# A nanobody against a Boseongicola ArsR family regulator

The target was an ArsR family transcriptional regulator from an unclassified Boseongicola, and the sequence used may be a single domain of it. The starting nanobody (VHH, 126 residues) sat across its N-terminal helix, reaching a second helix, the loop after it and the C-terminal tail. Every structure and every verdict on binding here was computed, and none was measured.

Target sequence: MSSIKQLQRADARLVILRVLSQDRGYSANHRILRISIDQLAAITLNDDQVKEHLSWLEDRGAVTTDSVPPFTLAKLTDYGLSLAEGHATLDGVSRPRPDQL

Starting nanobody: EVQLQASGGGLVQAGGSLRLSCAASGRTFSRSDFAWFRQAPGKEREFVTAILGYSGRTSYTDSVKGRFTISRDNAKNTVYLEMNSLKPEDTAVYYCATDNGTRPRYDIDGNDPAYWGQGTQVTVSS

The two are predicted to dock like this:
Amino acid sequence: MSSIKQLQRADARLVILRVLSQDRGYSANHRILRISIDQLAAITLNDDQVKEHLSWLEDRGAVTTDSVPPFTLAKLTDYGLSLAEGHATLDGVSRPRPDQL
Amino acid sequence: EVQLQASGGGLVQAGGSLRLSCAASGRTFSRSDFAWFRQAPGKEREFVTAILGYSGRTSYTDSVKGRFTISRDNAKNTVYLEMNSLKPEDTAVYYCATDNGTRPRYDIDGNDPAYWGQGTQVTVSS
Repeated sequence: MSSIKQLQRADARLVILRVLSQDRGYSANHRILRISIDQLAAITLNDDQVKEHLSWLEDRGAVTTDSVPPFTLAKLTDYGLSLAEGHATLDGVSRPRPDQL
Repeated sequence: EVQLQASGGGLVQAGGSLRLSCAASGRTFSRSDFAWFRQAPGKEREFVTAILGYSGRTSYTDSVKGRFTISRDNAKNTVYLEMNSLKPEDTAVYYCATDNGTRPRYDIDGNDPAYWGQGTQVTVSS
């Protein structure tokens, strides 16, 4: 029943959190995140799809976003960091593998 | 450009087993998502299973859960489908597919993956 689409969404969201967690300022714009999702997970998204993932994560407290046109800037929260490090779980976000930590 | 070659089909009696292989070419194999689809005569192609490149997560359609296992061997650029406890209703042409092309695509479910392999016939007699 579960479509591969839901798993790909969960992987894309984990990539976002992992990239933010490894940035010195815990932040990145949506264009960088789009490139990272493609490079790390081979998932090709457009800008609106990346922004949809950021909104989904923000609604659940994993990131905050700020609109600085033409960019959306995302910043990791403490909860988002715990997800990125595998210390917490959220339905709709993949868990990191041990070798990714 | 990605090329996929599915093989390993054949005729097997109900309760039997088969292993399908899908050889892939491409630089991003280890990061790519792969799926198996099947199409029985007179029916639309349906999703069977997938394996994600980034997380390693798998998904199975309900009718094959517990009987089929998808796996990958990154060293050989090959995706496998182990099919056990086969039933006559598993009879179909099986296709492998991936979405690691250059076009914007979010997933590989449904009828429009970026790349498809040739199918391999699986026939399960009762």

Numbering runs sequentially along each chain, without an antibody scheme. Each round made one or two swaps in the parent, meaning the best design up to that point.

## The Asp11 contact and the CDR3 loop

Round 1 paired S55F in CDR2 with P104K in CDR3. Ser55 had hydrogen-bonded to target Asp11 through both backbone and side chain, while Pro104 only grazed target Thr44. Computed against the parent, the pair was strongly negative for binding and was dropped. No reliable pose emerged. Phenylalanine lacks serine's hydroxyl, a plausible cause, but this round could not separate the swaps.

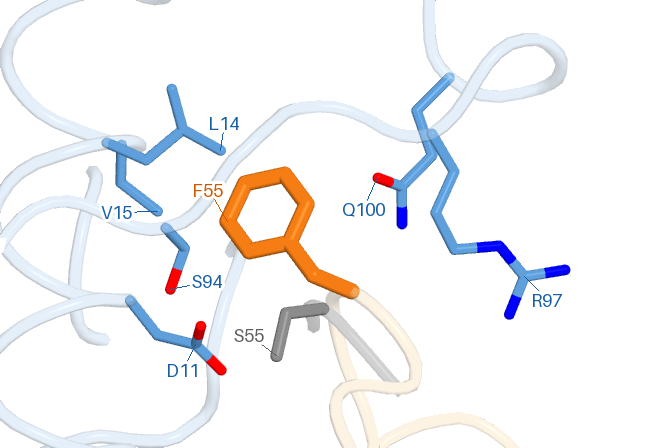
The S55F swap near target Asp11, Leu14, Val15 and Arg97, with the old side chain gray, the new one orange and target residues blue. Throughout, dashed lines are the polar contacts of just the one model drawn; the text goes by what most predictions agree on, which may be fewer bonds.

Round 2 made Y106S and I108D in CDR3. Tyr106 had rested against target Arg9, Leu45 and His53, and Ile108 against target Ile4. With both swaps, the target was predicted to be held more tightly, and this design became the parent. Ser106 only brushed target Gln49, and Asp108 had no lasting partner. Elsewhere in the loop, Pro104 met target Asn46, and Arg105 gained a backbone hydrogen bond to Gln49 while nearing the like-charged Lys5. Shedding bulk may have let CDR3 settle differently, though neither swap can take the credit alone.

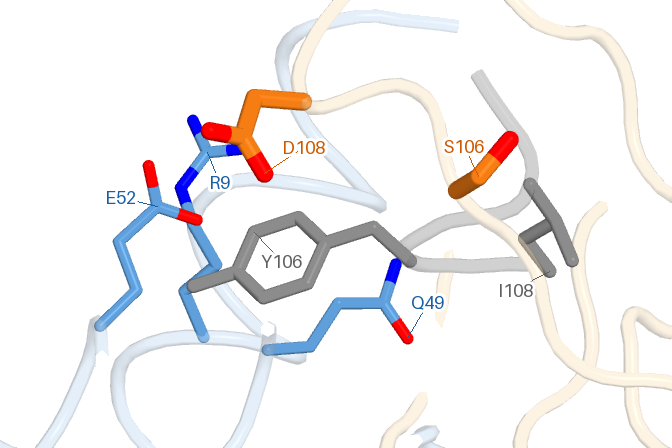
Y106S and I108D with target Arg9, Gln49 and Glu52, the old binder laid onto the new pose.

Round 3 tried S55Y by itself, again replacing the serine bonded to target Asp11. The binder was modelled to bind far less readily, and the swap was discarded. It yielded no trustworthy pose. Tyrosine keeps a hydroxyl but holds it at the end of a large ring, so both this round and the phenylalanine result suggested that position 55 needed a small side chain.

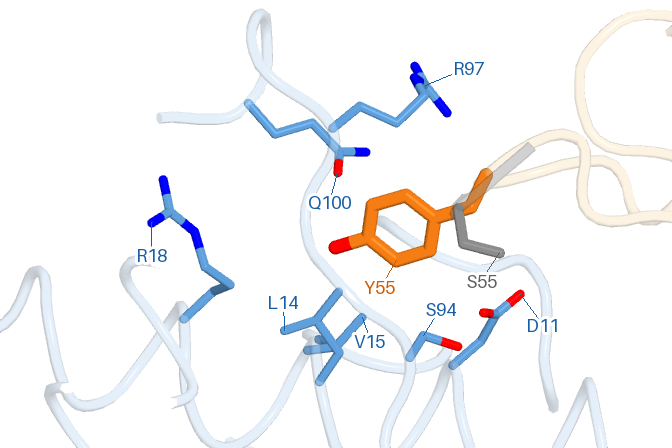
S55Y beside target Asp11, Leu14, Val15, Arg18 and Arg97.

## CDR1 and CDR3 near Gln8 and Thr44

Round 4 combined D33H in CDR1 with D99N in CDR3. Asp33 had lain against target Gln8 and hydrogen-bonded to it, close to the like-charged Asp11, while Asp99 skimmed Gln8. Predicted affinity fell sharply, and the parent stayed. The complex could not be placed with confidence, so no contacts were available to show which swap was responsible.

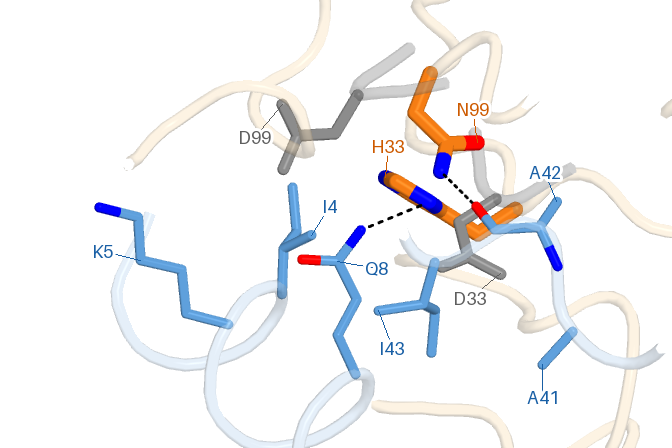
D33H and D99N with target Ile4, Lys5, Gln8 and Ala41 to Ile43.

Round 5 made D33I alone, at the aspartate between target Gln8 and Asp11. In the model, this variant engaged the target more strongly than the parent did, and it was carried forward. Ile33 nestled against target Ile4, Leu7 and Gln8. The binder's Tyr54 gained a backbone hydrogen bond to Asp11 and Phe47 reached Ile4, although Ala50 left Ile4 and Leu52 left Gln8. Covering a hydrophobic helix face and removing a charge repulsion probably outweighed the lost hydrogen bond to Gln8.

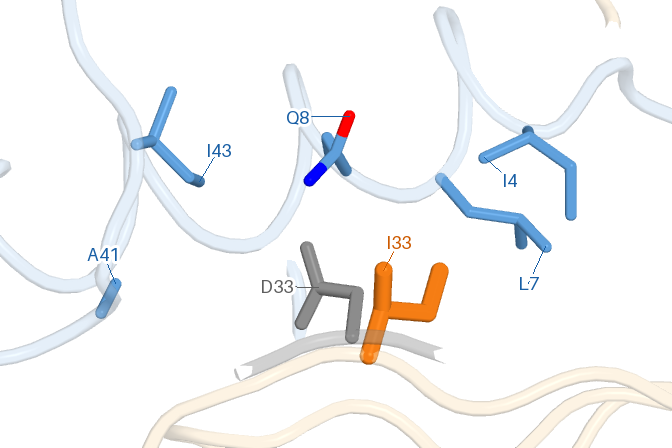
D33I among target Ile4, Leu7, Gln8, Ala41 and Ile43.

Round 6 introduced R103N in CDR3, where the arginine had made only glancing contact with target Thr44. Given this swap, the model expected improved binding, and the variant became the parent. The pose shifted, and Asn103 formed a backbone hydrogen bond to target Arg9. The binder's Asn100 paired backbone to backbone with Thr44 as Gly101 lost its bond there, and Pro104 left Thr44 and Leu45. Farther away, binder Thr28 reached target Ala42, and Arg57 bonded to the backbone of Pro96. A shorter, neutral residue may have suited the positively charged surroundings of Arg9, but the gain could have come from the whole rearrangement.

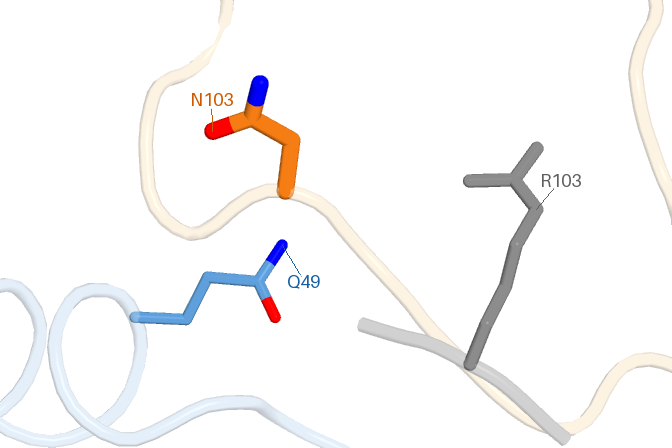
R103N with target Gln49, the old binder laid onto the new pose.

## Light contacts around the interface

Round 7 made A50M in CDR2, at an alanine just within reach of target Leu7. The computed effect on binding was strongly negative, and the swap was not kept. Met50 did pack against Leu7, and binder Asp108 gained a backbone hydrogen bond to target Arg9. However, Ile33 lost Leu7, and Arg57 lost its bond to the target's Arg95 backbone. Methionine seemed to crowd a spot that isoleucine already served.

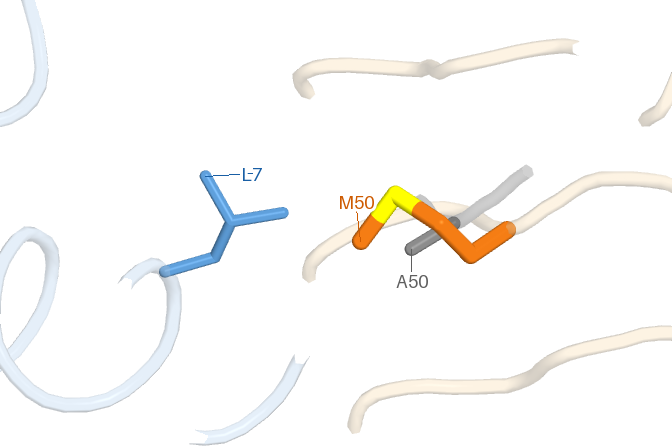
A50M next to target Leu7.

Round 8 tried G101S in CDR3. The glycine had lightly touched target Lys5, Gln8, Ile43 and Thr44. With serine there, the target was expected to be held about equally tightly, so the parent was retained. Ser101 added a hydrogen bond to Lys5. Such a bond may do little more than replace one to water.

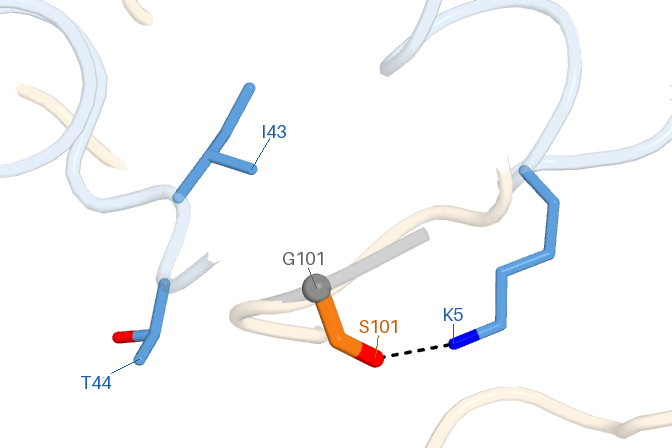
G101S with target Lys5, Ile43 and Thr44.

Round 9 made T98D at the base of CDR3, where threonine had scarcely met target Ile4. The binder was predicted to bind much less readily, and the swap was dropped. No dependable pose was found, and so faint an original contact did not explain the drop. A charge in this probably sheltered position may have disturbed the loop's footing.

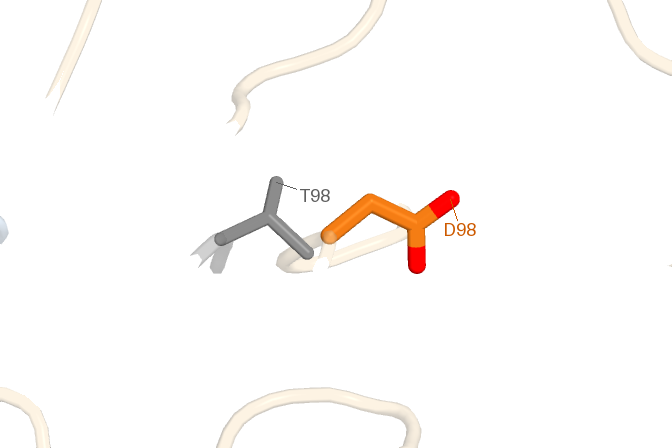
T98D, with no target residue close enough to be drawn.

Round 10 revisited position 106 with S106H, the serine by then lying at the fringe of target Arg9. Predicted affinity went down, and serine stayed. His106 found no steady partner, and binder Thr28 lost target Ala42. Together with the earlier move away from tyrosine, this hinted that a ring was unhelpful here, though the contacts gave no clear mechanism.

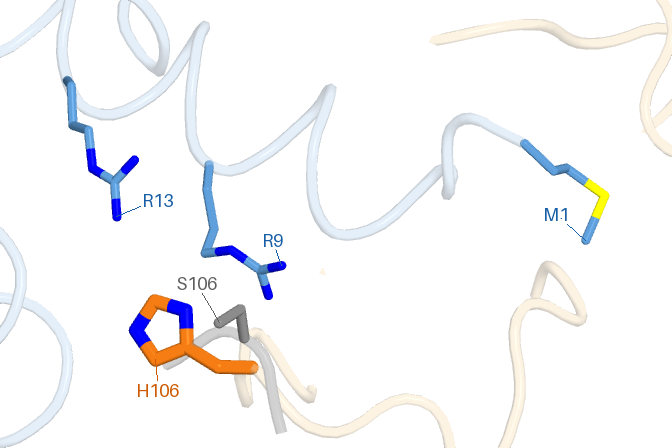
S106H with target Met1, Arg9 and Arg13.

Round 11 placed G53P in CDR2, where glycine had just reached target Asp11. The modelled variant engaged the target far less strongly than the parent did and was set aside. Pro53 lay against target Ala41, and binder Asp109 hydrogen-bonded to Gln6. In CDR1, though, Arg31 lost target Leu40 and Ala41, and Thr28 lost Ala42. The rigid proline probably strained CDR2 or nudged CDR1 off its patch.

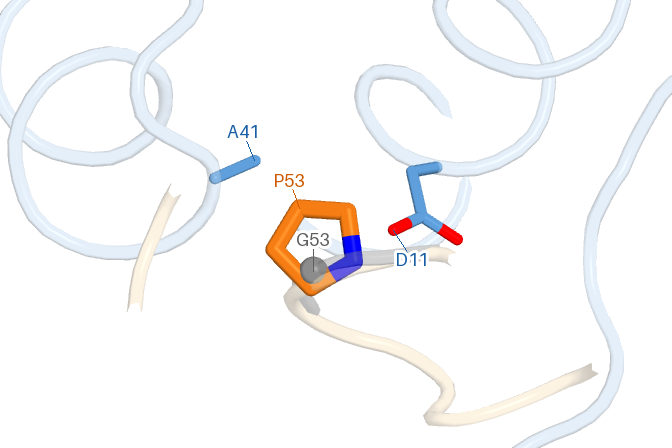
G53P with target Asp11 and Ala41.

Round 12 made A35P at the end of CDR1, where alanine had been in marginal contact with target Ile4. The model expected diminished binding, so the parent stood. Pro35 sat more fully against Ile4, but binder Arg57 lost its hold on target Arg95 and Pro96. Proline cannot donate a backbone hydrogen bond and may have distorted the strand supporting the binding loops.

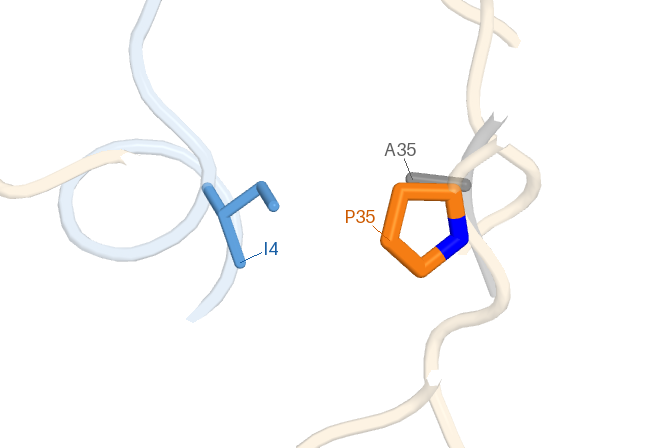
A35P beside target Ile4.

Round 13 tried G56N in CDR2, at a glycine that grazed target Arg97. The computed outcome was negative for binding, and glycine was kept. Asn56 leaned on Arg97, and binder Gly53 gained a backbone hydrogen bond to Asp11. These added contacts did not explain the decline, although the turn may have relied on glycine's backbone freedom.

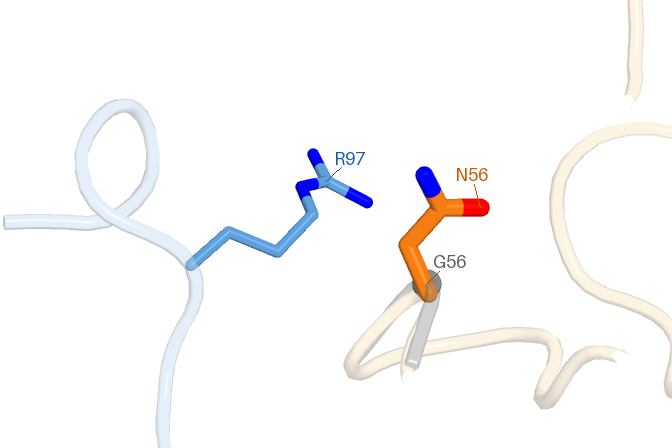
G56N beside target Arg97.

## The CDR1 and CDR2 face

Round 14 combined R31T and I33D in CDR1. Arg31 had bonded to the backbone of target Gln39 and stretched along Gln39, Leu40 and Ala41, while Ile33 covered Ile4, Leu7 and Gln8. With this pair, the target was predicted to be held far more weakly, and both swaps were dropped. Thr31 kept only Leu40, and Asp33 again bonded to Gln8 beside the like-charged Asp11. Binder Tyr54 also lost target Arg18 and its backbone bond to Asp11. Undoing round 5 likely contributed, leaving the separate cost of R31T unknown.

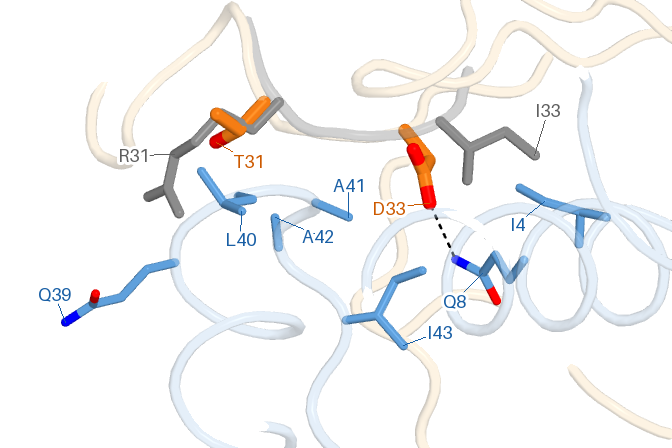
R31T and I33D with target Ile4, Gln8 and Gln39 to Ile43.

Round 15 made L52M in CDR2, where leucine had rested on target Leu7 and Asp11. The binder was modelled to bind about as before, and the parent was unchanged. Met52 touched the same residues, suggesting that either medium-sized hydrophobic side chain could fill the space.

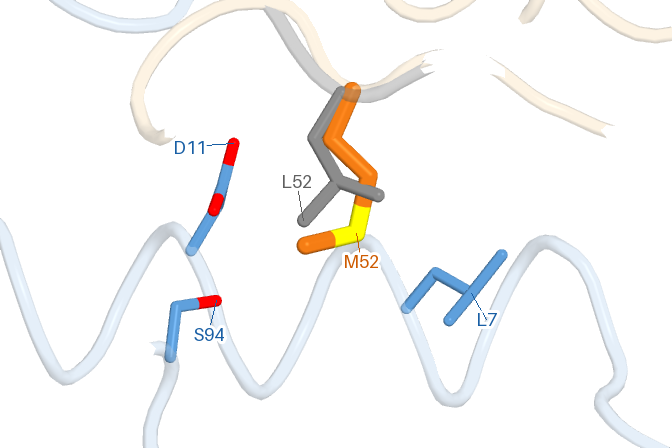
L52M with target Leu7, Asp11 and Ser94.

Round 16 tried R57M in CDR2. Arg57 had hydrogen-bonded to the backbones of target Arg95 and Pro96, lying against Arg95 despite their shared charge. Predicted affinity stayed roughly the same, and arginine remained. Met57 lay along target Ser94 and Arg95 without those bonds, so relief of repulsion may have offset their loss. Binder Thr28 also left target Ala42, which suggested that this contact mattered little.

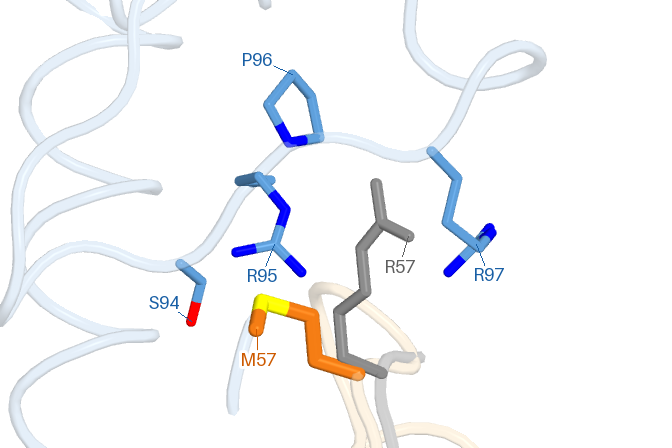
R57M along target Ser94, Arg95, Pro96 and Arg97.

Round 17 made Y54R in CDR2. Tyr54 had nestled among target Asp11, Leu14, Val15, Arg18, Leu40 and Ala41, with backbone hydrogen bonds to Asp11 and Gln100. In the prediction, the variant engaged the target far less strongly than the parent did, and it was discarded. The pose shifted, leaving Arg54 against Leu40, Ala41 and Ala42 and bonded to the Leu40 backbone. Binder Arg31 gained a salt bridge to target Asp38 but lost its bond to Gln39. A flexible, charged chain was probably a poor substitute for a ring in a largely hydrophobic pocket bordered by Arg18.

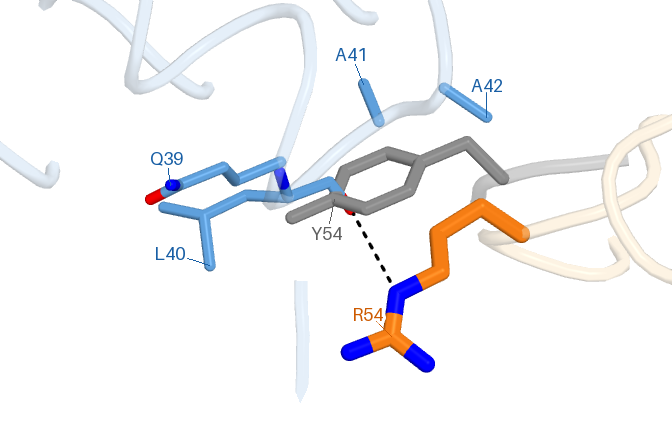
Y54R with target Gln39 to Ala42, the old binder laid onto the new pose.

## The resulting interface

The best design was the one from round 6, carrying D33I, R103N, Y106S and I108D. Its predicted binding was far better than that of the starting nanobody, and its interface was modelled with confidence.

Final nanobody: EVQLQASGGGLVQAGGSLRLSCAASGRTFSRSIFAWFRQAPGKEREFVTAILGYSGRTSYTDSVKGRFTISRDNAKNTVYLEMNSLKPEDTAVYYCATDNGTNPRSDDDGNDPAYWGQGTQVTVSS

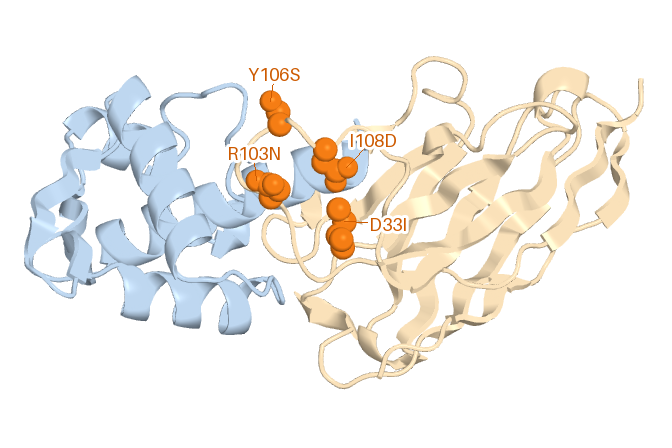
The whole final complex, with the target pale blue, the binder pale orange and side chains that differ from the start as orange spheres.

## What the target wants from a binder

The predictions favored a CDR2 with an aromatic Tyr54 in the pocket formed by target Leu14, Val15, Leu40 and Ala41, and a small, polar Ser55 bonded to Asp11. On the target's Ile4 and Leu7 face, they favored isoleucine over aspartate at binder position 33 and accepted leucine or methionine at 52. Position 57 tolerated arginine or methionine against the target's tail. The long Arg31 covered target Gln39 to Ala41, though it was never changed alone.

In CDR3, the predictions preferred neutral asparagine to arginine at 103, and a small serine at 106, which arrived together with Asp108. In the final model, this loop made salt bridges from Asp99 to target Lys5 and from Arg105 to Glu52. Its Asn100, Thr102, Asn103 and Pro104 added hydrogen bonds involving the backbone, although most of these CDR3 contacts were not tested individually.

The predictions argued against aromatic rings at 55, arginine at 54, aspartate at 33 or 98, histidine at 106, methionine at 50, proline at 35 or 53, and asparagine in place of Gly56. Adding a contact at a lightly touching position often left predicted binding flat or worse, so the safer swaps were expected to be those that removed a mismatch while preserving the existing packing.